# Mutating a minibinder against a 2Fe-2S ferredoxin-type protein

The target is a 2Fe-2S ferredoxin-type domain-containing protein from Deltaproteobacteria, possibly represented here by just one domain. Its binding site consists mostly of loops and includes the acidic tail of the sequence.

Target sequence: MPKLKLEPNGPLIEAPRKSNLLRVLLDRDIPVGNACGGKGLCASCKLTVLEGIKNLSAPNDTEAALAERNSLQKNERISCQTKLLGDVTITTSYWTEDLFDDKD

Starting binder sequence: PHLSKRKLMAELVKNINKAEQGYSEETARAILERLRELAKRMSKKSFRKIYENIALILKKHAPEAAAFMEKHLNQ

This is the structural model for those sequences.
Amino acid sequence: MPKLKLEPNGPLIEAPRKSNLLRVLLDRDIPVGNACGGKGLCASCKLTVLEGIKNLSAPNDTEAALAERNSLQKNERISCQTKLLGDVTITTSYWTEDLFDDKD
Amino acid sequence: PHLSKRKLMAELVKNINKAEQGYSEETARAILERLRELAKRMSKKSFRKIYENIALILKKHAPEAAAFMEKHLNQ
Repeated sequence: MPKLKLEPNGPLIEAPRKSNLLRVLLDRDIPVGNACGGKGLCASCKLTVLEGIKNLSAPNDTEAALAERNSLQKNERISCQTKLLGDVTITTSYWTEDLFDDKD
Repeated sequence: PHLSKRKLMAELVKNINKAEQGYSEETARAILERLRELAKRMSKKSFRKIYENIALILKKHAPEAAAFMEKHLNQ
């Protein structure tokens, strides 16, 4: 079963192969931007892939257009347009080590 | 009742999503409230990282909310 590791200091999430990446994260209350609600109309759900980018589905036409329009880096993916195929490590610019610490 | 840090951040993201669709003072106040709660519960380094990222998003996509936040955050 594919494993999704969130950095920094985030959980290891298991999800079925071909799961929608944004949906996996939102279902587990992971804070990810999604201004359009995952409809492929914006780039707010972009993620940075630290490891395992080949274990994600290839960008579809919708993601490729969004990536070009929003000047995405080579290691960035639009999670609402991306399926999990194997082990991957991801981050965003707004996740911090304290965020995933349950010591409230 | 207090939300966990993850839940606070998730609610903050929801309000930022709303602000990107159109400004309202209500949405901007919700963003500010969530930021103030996070500032109390995170290290200064972690909060600065979150704030700086959110400020960039708002300045680009919801400038009225960014202005509201900058005016009121230090109050």

The binder has 75 residues. Its first helix lies along target Asp29 to Ala35 and also reaches the tail, which ends at target Asp104. The end of its second helix, the following loop and its third helix meet target residues between Ser93 and Asp104.

All structures and binding effects described here are model predictions, and experiments might show something different. Every mutation is in the binder, and each round is compared with the best design so far.

## Round 1: alanine 10 to methionine, valine 13 to isoleucine

In the first helix, binder Ala10 only grazes target Asp29 and Pro31, while Val13 rests on that proline. The mutant is more likely to bind, by the model, and both mutations carry forward. Met10 packs against target Asp29 and Pro31, and Ile13 adds target Val32. The larger nonpolar side chains probably cover this loop better, though their contributions cannot be separated.

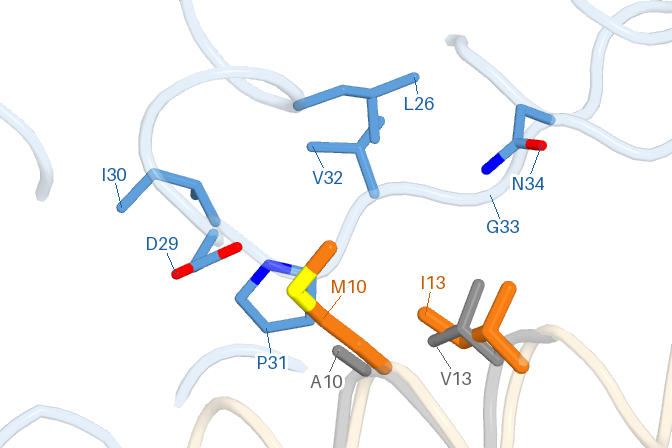
Alanine 10 to methionine and valine 13 to isoleucine near target Asp29, Pro31 and Val32, with old side chains gray, new ones orange and target residues blue. The close-ups each come from a single predicted structure, whose polar contacts are dashed; the description keeps to bonds found in a majority of the models.

## Round 2: methionine 10 to phenylalanine, asparagine 17 to methionine

Binder Met10 touches target Asp29 and Pro31, and Asn17, further along the helix, touches target Ala35. The pair comes out behind in the prediction and is dropped. Phe10 adds target Leu26 and Ile30, and Met17 adds target Asn34. The contacts do not explain the setback, a reminder that touching more residues need not mean fitting better.

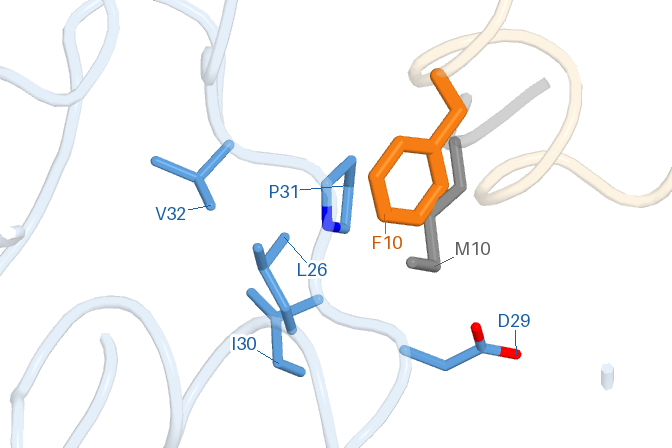
Methionine 10 to phenylalanine, with target Leu26, Asp29, Ile30 and Pro31.

## Round 3: arginine 6 to tryptophan, lysine 49 to glutamate

Binder Arg6, in the first helix, lies against target Ile30, Pro31 and Phe100 and forms a salt bridge with target Asp102. Binder Lys49, in the third, touches target Thr96 and hydrogen-bonds to the backbone of target Trp95. The calculation disfavors the mutations, which are discarded. The mutant cannot be placed reliably on the target. Removing two positive charges and adding a negative one plausibly suits the acidic site poorly.

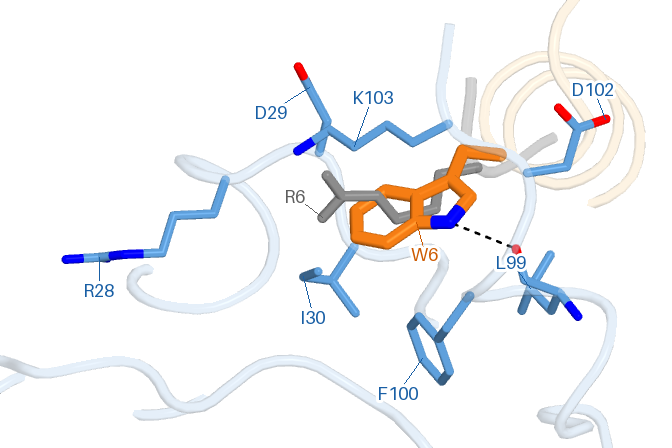
Arginine 6 to tryptophan, with target Ile30, Phe100 and Asp102.

## Round 4: arginine 6 to histidine, lysine 7 to arginine

Binder Arg6 spans the target's Pro31 loop and tail, while its neighbor Lys7 forms a salt bridge with target Asp29. This combination is expected to hurt and is not kept. Arg7 preserves that bridge, but His6 touches only target Leu99. Histidine, shorter and mostly uncharged, probably cannot replace arginine's reach.

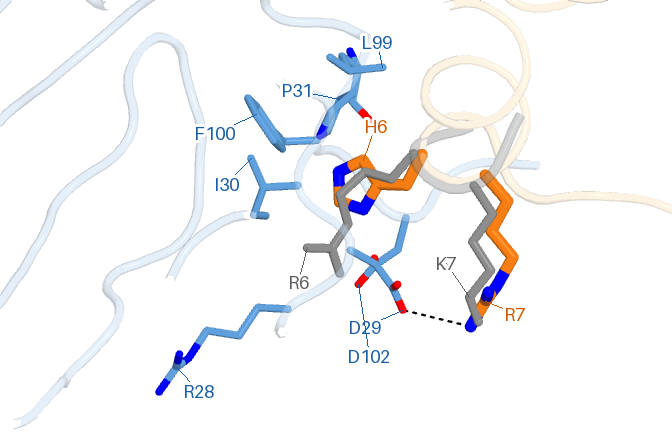
Arginine 6 to histidine and lysine 7 to arginine, with target Asp29, Leu99 and Asp102.

## Round 5: methionine 42 to glutamate, lysine 49 to phenylalanine

Binder Met42, in the loop after the second helix, sits against target Asp98 and Leu99. Binder Lys49 contacts target Trp95 and Thr96. The pair is predicted to be very harmful and is rejected. No dependable bound arrangement emerges. A negative charge beside an aspartate and a leucine is a likely liability, although the phenylalanine may contribute.

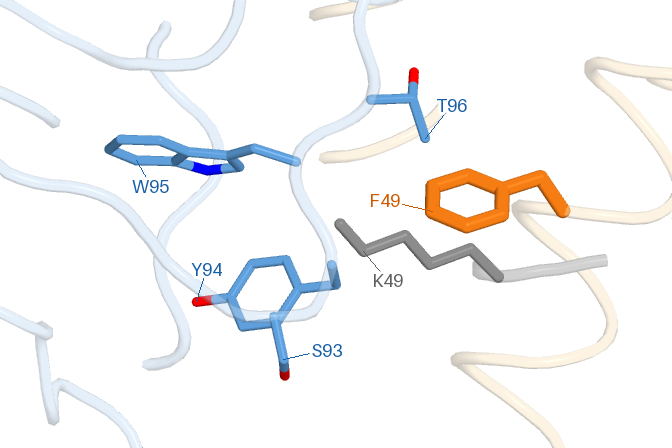
Lysine 49 to phenylalanine, with target Trp95 and Thr96.

## Round 6: serine 4 to aspartate, serine 43 to glutamate

Both serines lie in binder loops. Ser4 brushes target Asp102 and Asp104, and the Ser43 backbone hydrogen-bonds to target Asp98. By the model, the mutant is less likely to bind, so the serines stay. Glu43 keeps the backbone bond, and Asp4 still skims target Asp104. With these contacts so little changed, repulsion from the acidic tail is a reasonable explanation.

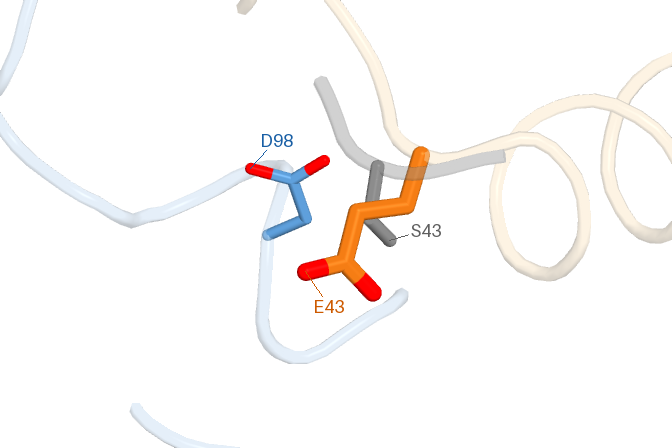
Serine 43 to glutamate, with target Asp98.

## Round 7: lysine 7 to glutamine, lysine 49 to asparagine

Binder Lys7 pairs with target Asp29, and Lys49 contacts target Thr96 and the backbone of target Trp95. The mutations are predicted to be harmless but offer no gain, and are not adopted. Gln7 has no lasting contact, and Asn49 retains only target Thr96. Neither the lost salt bridge nor the lost hydrogen bond appears essential.

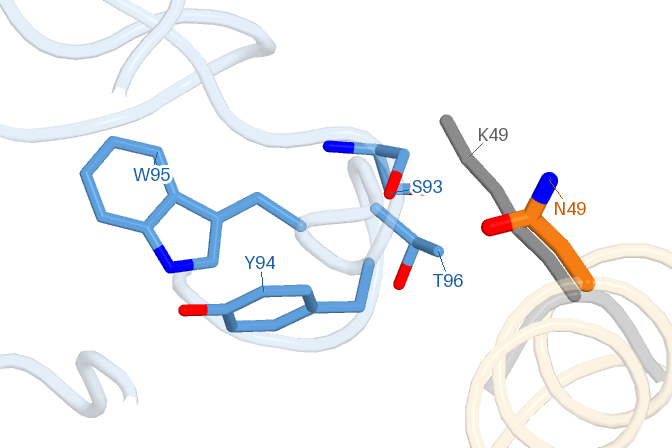
Lysine 49 to asparagine, with target Trp95 and Thr96.

## Round 8: methionine 9 to glutamine, arginine 41 to leucine

Binder Met9, in the first helix, nestles among target Pro31, Tyr94 and Leu99. Binder Arg41, in the second, forms a salt bridge with target Asp104. The variant is disfavored by the calculation and set aside. Its position on the target is uncertain. Either a polar amide in a nonpolar cluster or the loss of a charge pair could be responsible.

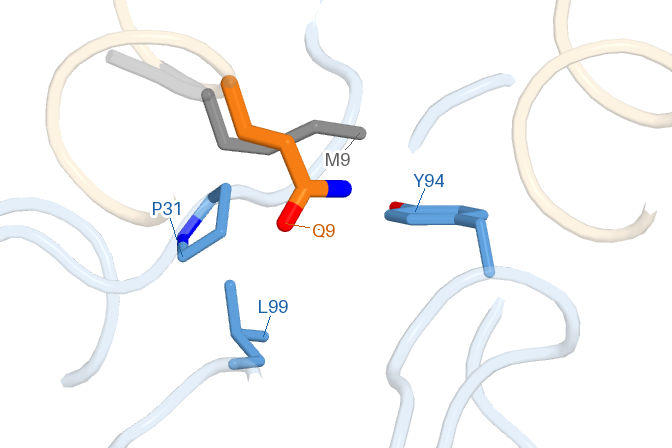
Methionine 9 to glutamine, with target Pro31, Tyr94 and Leu99.

## Round 9: histidine 2 to lysine, isoleucine 54 to phenylalanine

Neither His2, in the binder's opening loop, nor Ile54, in its third helix, touches the target consistently. The mutant comes out far ahead in the prediction and becomes the best design so far. Lys2 finds no regular partner, but Phe54 packs against target Tyr94. Binder Ile13 also reaches that tyrosine, leaving target Val32. Aromatic packing is the likelier source of the gain, though it is not tested alone.

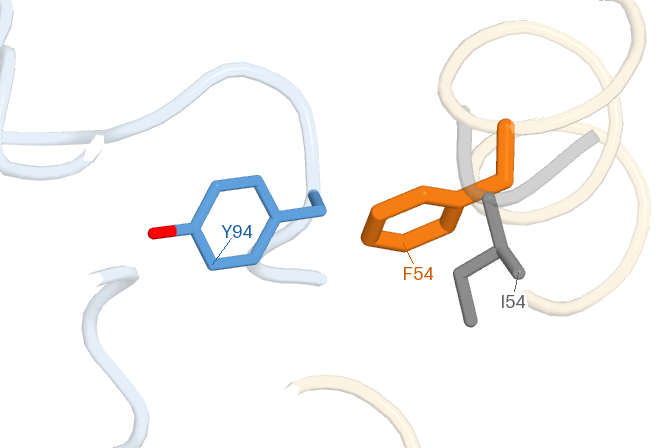
Isoleucine 54 to phenylalanine, with target Tyr94.

## Round 10: arginine 6 to isoleucine, serine 43 to arginine

Binder Arg6 now hydrogen-bonds to the backbone of target Arg28 and touches target Pro31 and Phe100. Binder Ser43 bonds to target Asp98 through both backbone and side chain. The mutations are expected to hurt badly and are dropped. Ile6 keeps only target Phe100, and Arg43 only the backbone bond. Net charge is unchanged, suggesting that the placement of charges and hydrogen bonds matters.

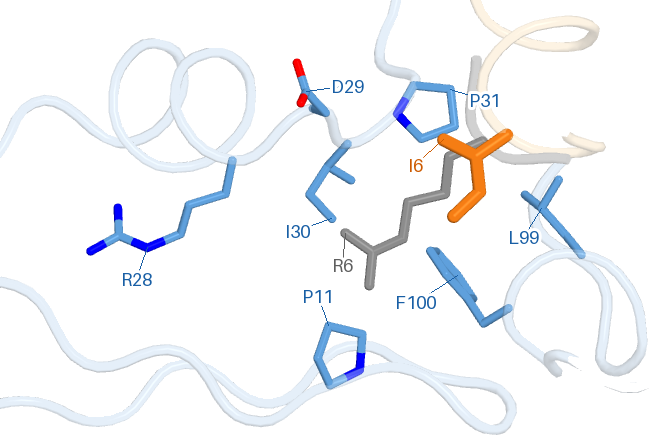
Arginine 6 to isoleucine, with target Arg28, Pro31 and Phe100.

## Round 11: lysine 5 to tyrosine, phenylalanine 54 to methionine

Binder Lys5, in the first helix, hydrogen-bonds to the backbones of target Asp98 and Asp101 and forms a salt bridge with target Asp104. Binder Phe54 leans on target Tyr94. The calculation strongly disfavors the pair, and neither is kept. Tyr5 lies against target Asp98 and Leu99 without those polar bonds, Met54 makes no stable contact, and binder Ile13 leaves target Tyr94. Losses in both regions probably count.

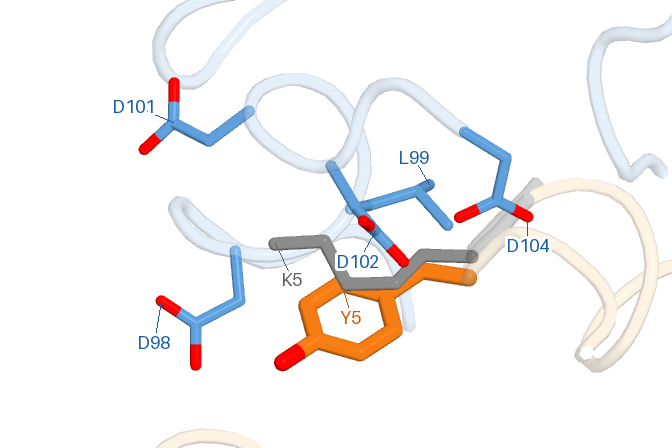
Lysine 5 to tyrosine, with target Asp98, Leu99, Asp101 and Asp104.

## Round 12: lysine 5 to glutamine, arginine 6 to glutamate

Binder Lys5 holds the target's tail, while Arg6 contacts target Arg28, Pro31 and Phe100. The model finds this variant much less likely to bind, and it is discarded. Gln5 still bonds to the backbone of target Asp101 but has no salt bridge. Glu6 packs against target Pro31, Leu99 and Phe100 but loses target Arg28. Packing apparently cannot make up for lost bonds and a negative charge beside the acidic tail.

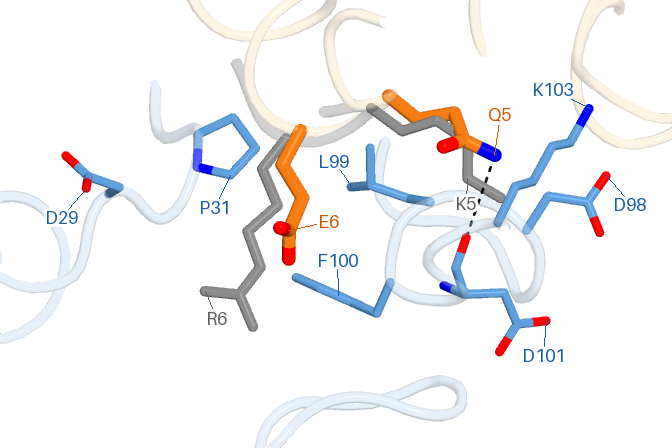
Lysine 5 to glutamine and arginine 6 to glutamate, with target Pro31, Leu99, Phe100 and Asp101.

## Round 13: isoleucine 50 to asparagine, asparagine 53 to valine

In the third helix, binder Ile50 lightly touches target Tyr94 and Thr96. Binder Asn53 hydrogen-bonds to target Ser93 and lies against it and target Tyr94. The mutant falls far behind in the prediction and is rejected. Asn50 gains a bond to the backbone of target Tyr94, while Val53 merely touches target Ser93. Exchanging the polar and nonpolar positions probably mismatches this surface despite the new bond.

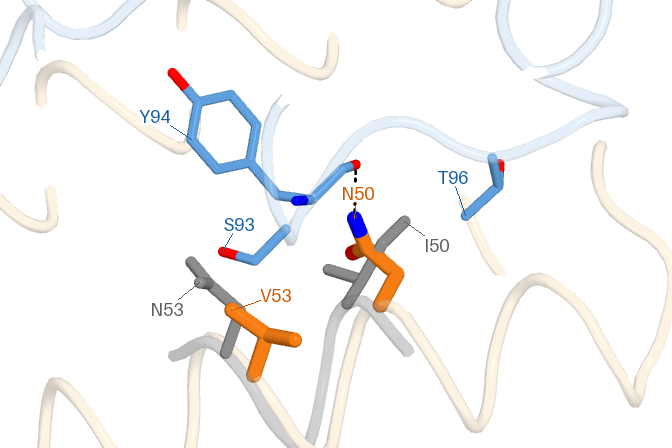
Isoleucine 50 to asparagine and asparagine 53 to valine, with target Ser93, Tyr94 and Thr96.

## Round 14: methionine 10 to alanine, phenylalanine 54 to isoleucine

Binder Met10 rests on target Pro31, and Phe54 on target Tyr94. Restoring both starting residues is predicted to be very harmful, so Met10 and Phe54 remain. Ala10 hardly reaches the proline, and Ile54 loses the tyrosine. Binder Lys2 is still present, which suggests that it cannot sustain the earlier gain without this packing.

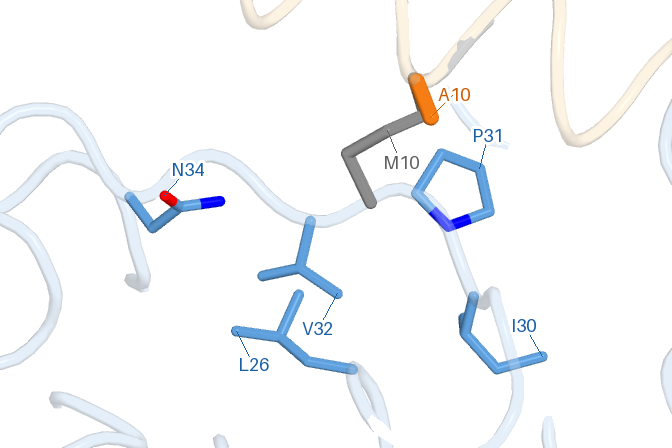
Methionine 10 to alanine, with target Ile30 and Pro31.

## Round 15: methionine 10 to valine, asparagine 17 to aspartate

Binder Met10 contacts target Pro31, and Asn17 contacts target Ala35. The prediction comes out about level, leaving the best design so far unchanged. Val10 touches target Asp29 and Pro31, and Asp17 hydrogen-bonds to the backbones of target Asn34 and Ala35. Valine may be large enough here, and an acid seems tolerable away from the tail, although opposing effects could cancel.

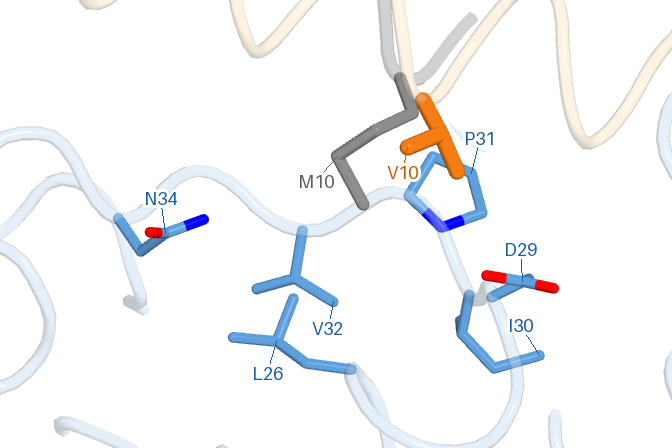
Methionine 10 to valine, with target Asp29 and Pro31.

## Round 16: lysine 5 to arginine, asparagine 17 to tyrosine

Binder Lys5 engages target Asp98, Asp101 and Asp104, while Asn17 sits on target Ala35. The pair is expected neither to help nor to hurt, and is not carried forward. Arg5 keeps the bond to the backbone of target Asp98 and the salt bridge with target Asp104, and Tyr17 adds target Ser44. Either long, positive side chain seems to serve at position 5.

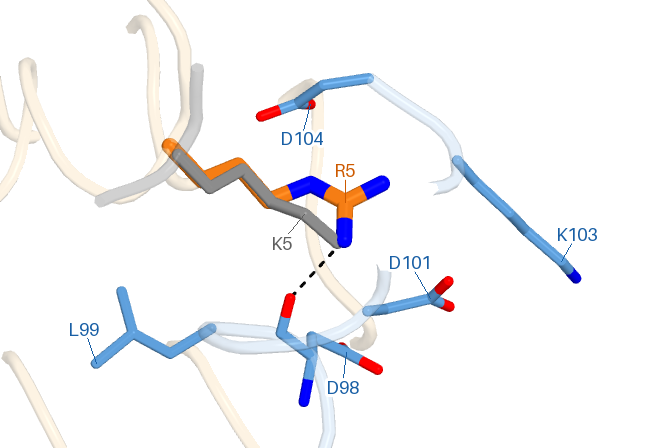
Lysine 5 to arginine, with target Asp98, Asp101 and Asp104.

## Round 17: proline 1 to glutamine, lysine 49 to isoleucine

Pro1, at the binder's tip, has no persistent contact. Binder Lys49 touches target Thr96 and bonds to the backbone of target Trp95. The mutant is favored by the calculation and becomes the best design so far. Gln1 likewise has no regular partner, and Ile49 keeps only target Thr96. Elsewhere, binder Met10 gains target Asp29 and Ile30, and binder Asn53 bonds to the backbone of target Ser93. A compact nonpolar residue may seat the helix better, though Gln1 could contribute.

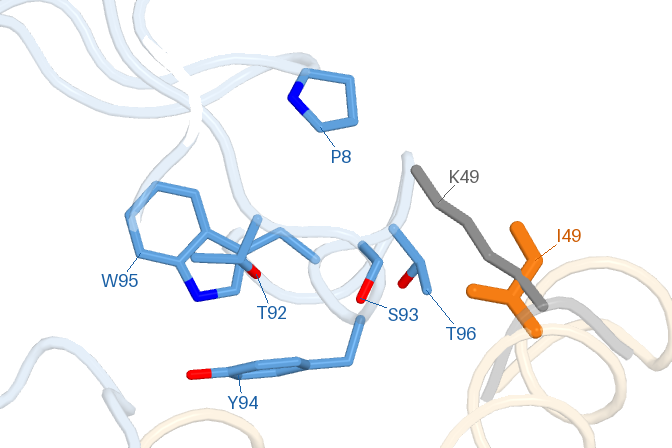
Lysine 49 to isoleucine, with target Ser93, Trp95 and Thr96.

## Round 18: isoleucine 13 to valine, isoleucine 49 to lysine

Binder Ile13 spans target Pro31 and Tyr94, and Ile49 lies on target Thr96. Returning to the starting residues is expected to hurt, so both isoleucines stay. Lys49 regains its bond to target Trp95, but Val13 loses target Pro31 and binder Met9 loses target Tyr94. Looser nonpolar packing probably outweighs the recovered bond.

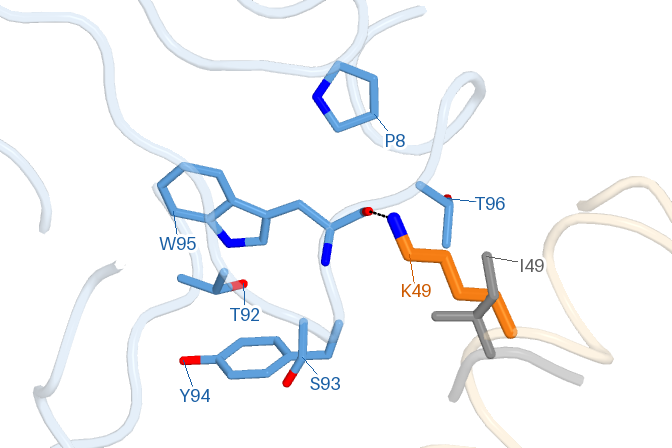
Isoleucine 49 to lysine, with target Tyr94, Trp95 and Thr96.

## The final design

The overall best design comes from round 17 and is far more likely to bind than the starting one, by the model. Its new residues are Gln1, Lys2, Met10, Ile13, Ile49 and Phe54.

Final binder sequence: QKLSKRKLMMELIKNINKAEQGYSEETARAILERLRELAKRMSKKSFRIIYENFALILKKHAPEAAAFMEKHLNQ

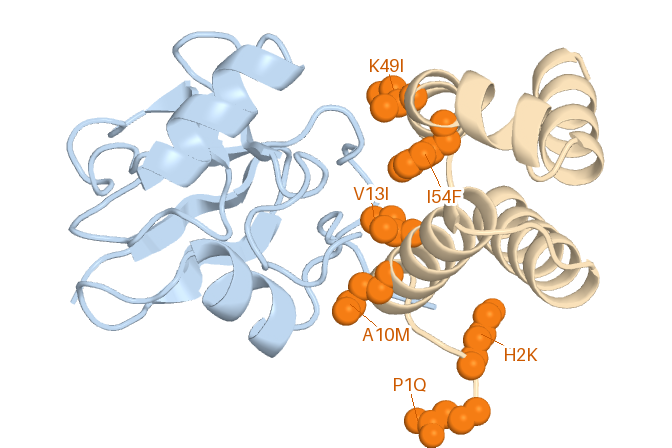
The whole final complex, with the target pale blue, the binder pale orange and side chains that differ from the start as orange spheres.

## What this target wants from a binder

Because the mutations come in pairs, preferences at single positions are inferences. The predictions favor nonpolar cover over target Pro31 and Tyr94, supplied by binder Met9, Ile13, an aromatic Phe54 and methionine or valine at position 10. They also favor long, positive side chains near the acidic tail: lysine or arginine at position 5, arginine at 6 and possibly arginine at 41.

Around this core, the favored designs place binder Met42 on target Leu99 and binder Ile49 on target Thr96. They keep hydrogen bonds from binder Ser43 and the untested Ser46 to target Asp98, and from binder Asn53 to target Ser93. Binder positions 7 and 17 appear more permissive.

The predictions argue against acidic residues facing the tail, as at binder positions 4, 6, 42 and 43, against polar replacements at 9 and 50, and against giving up the ring at 54. They also give no reason to pursue extra contacts for their own sake, since several variants gain contacts without coming out ahead.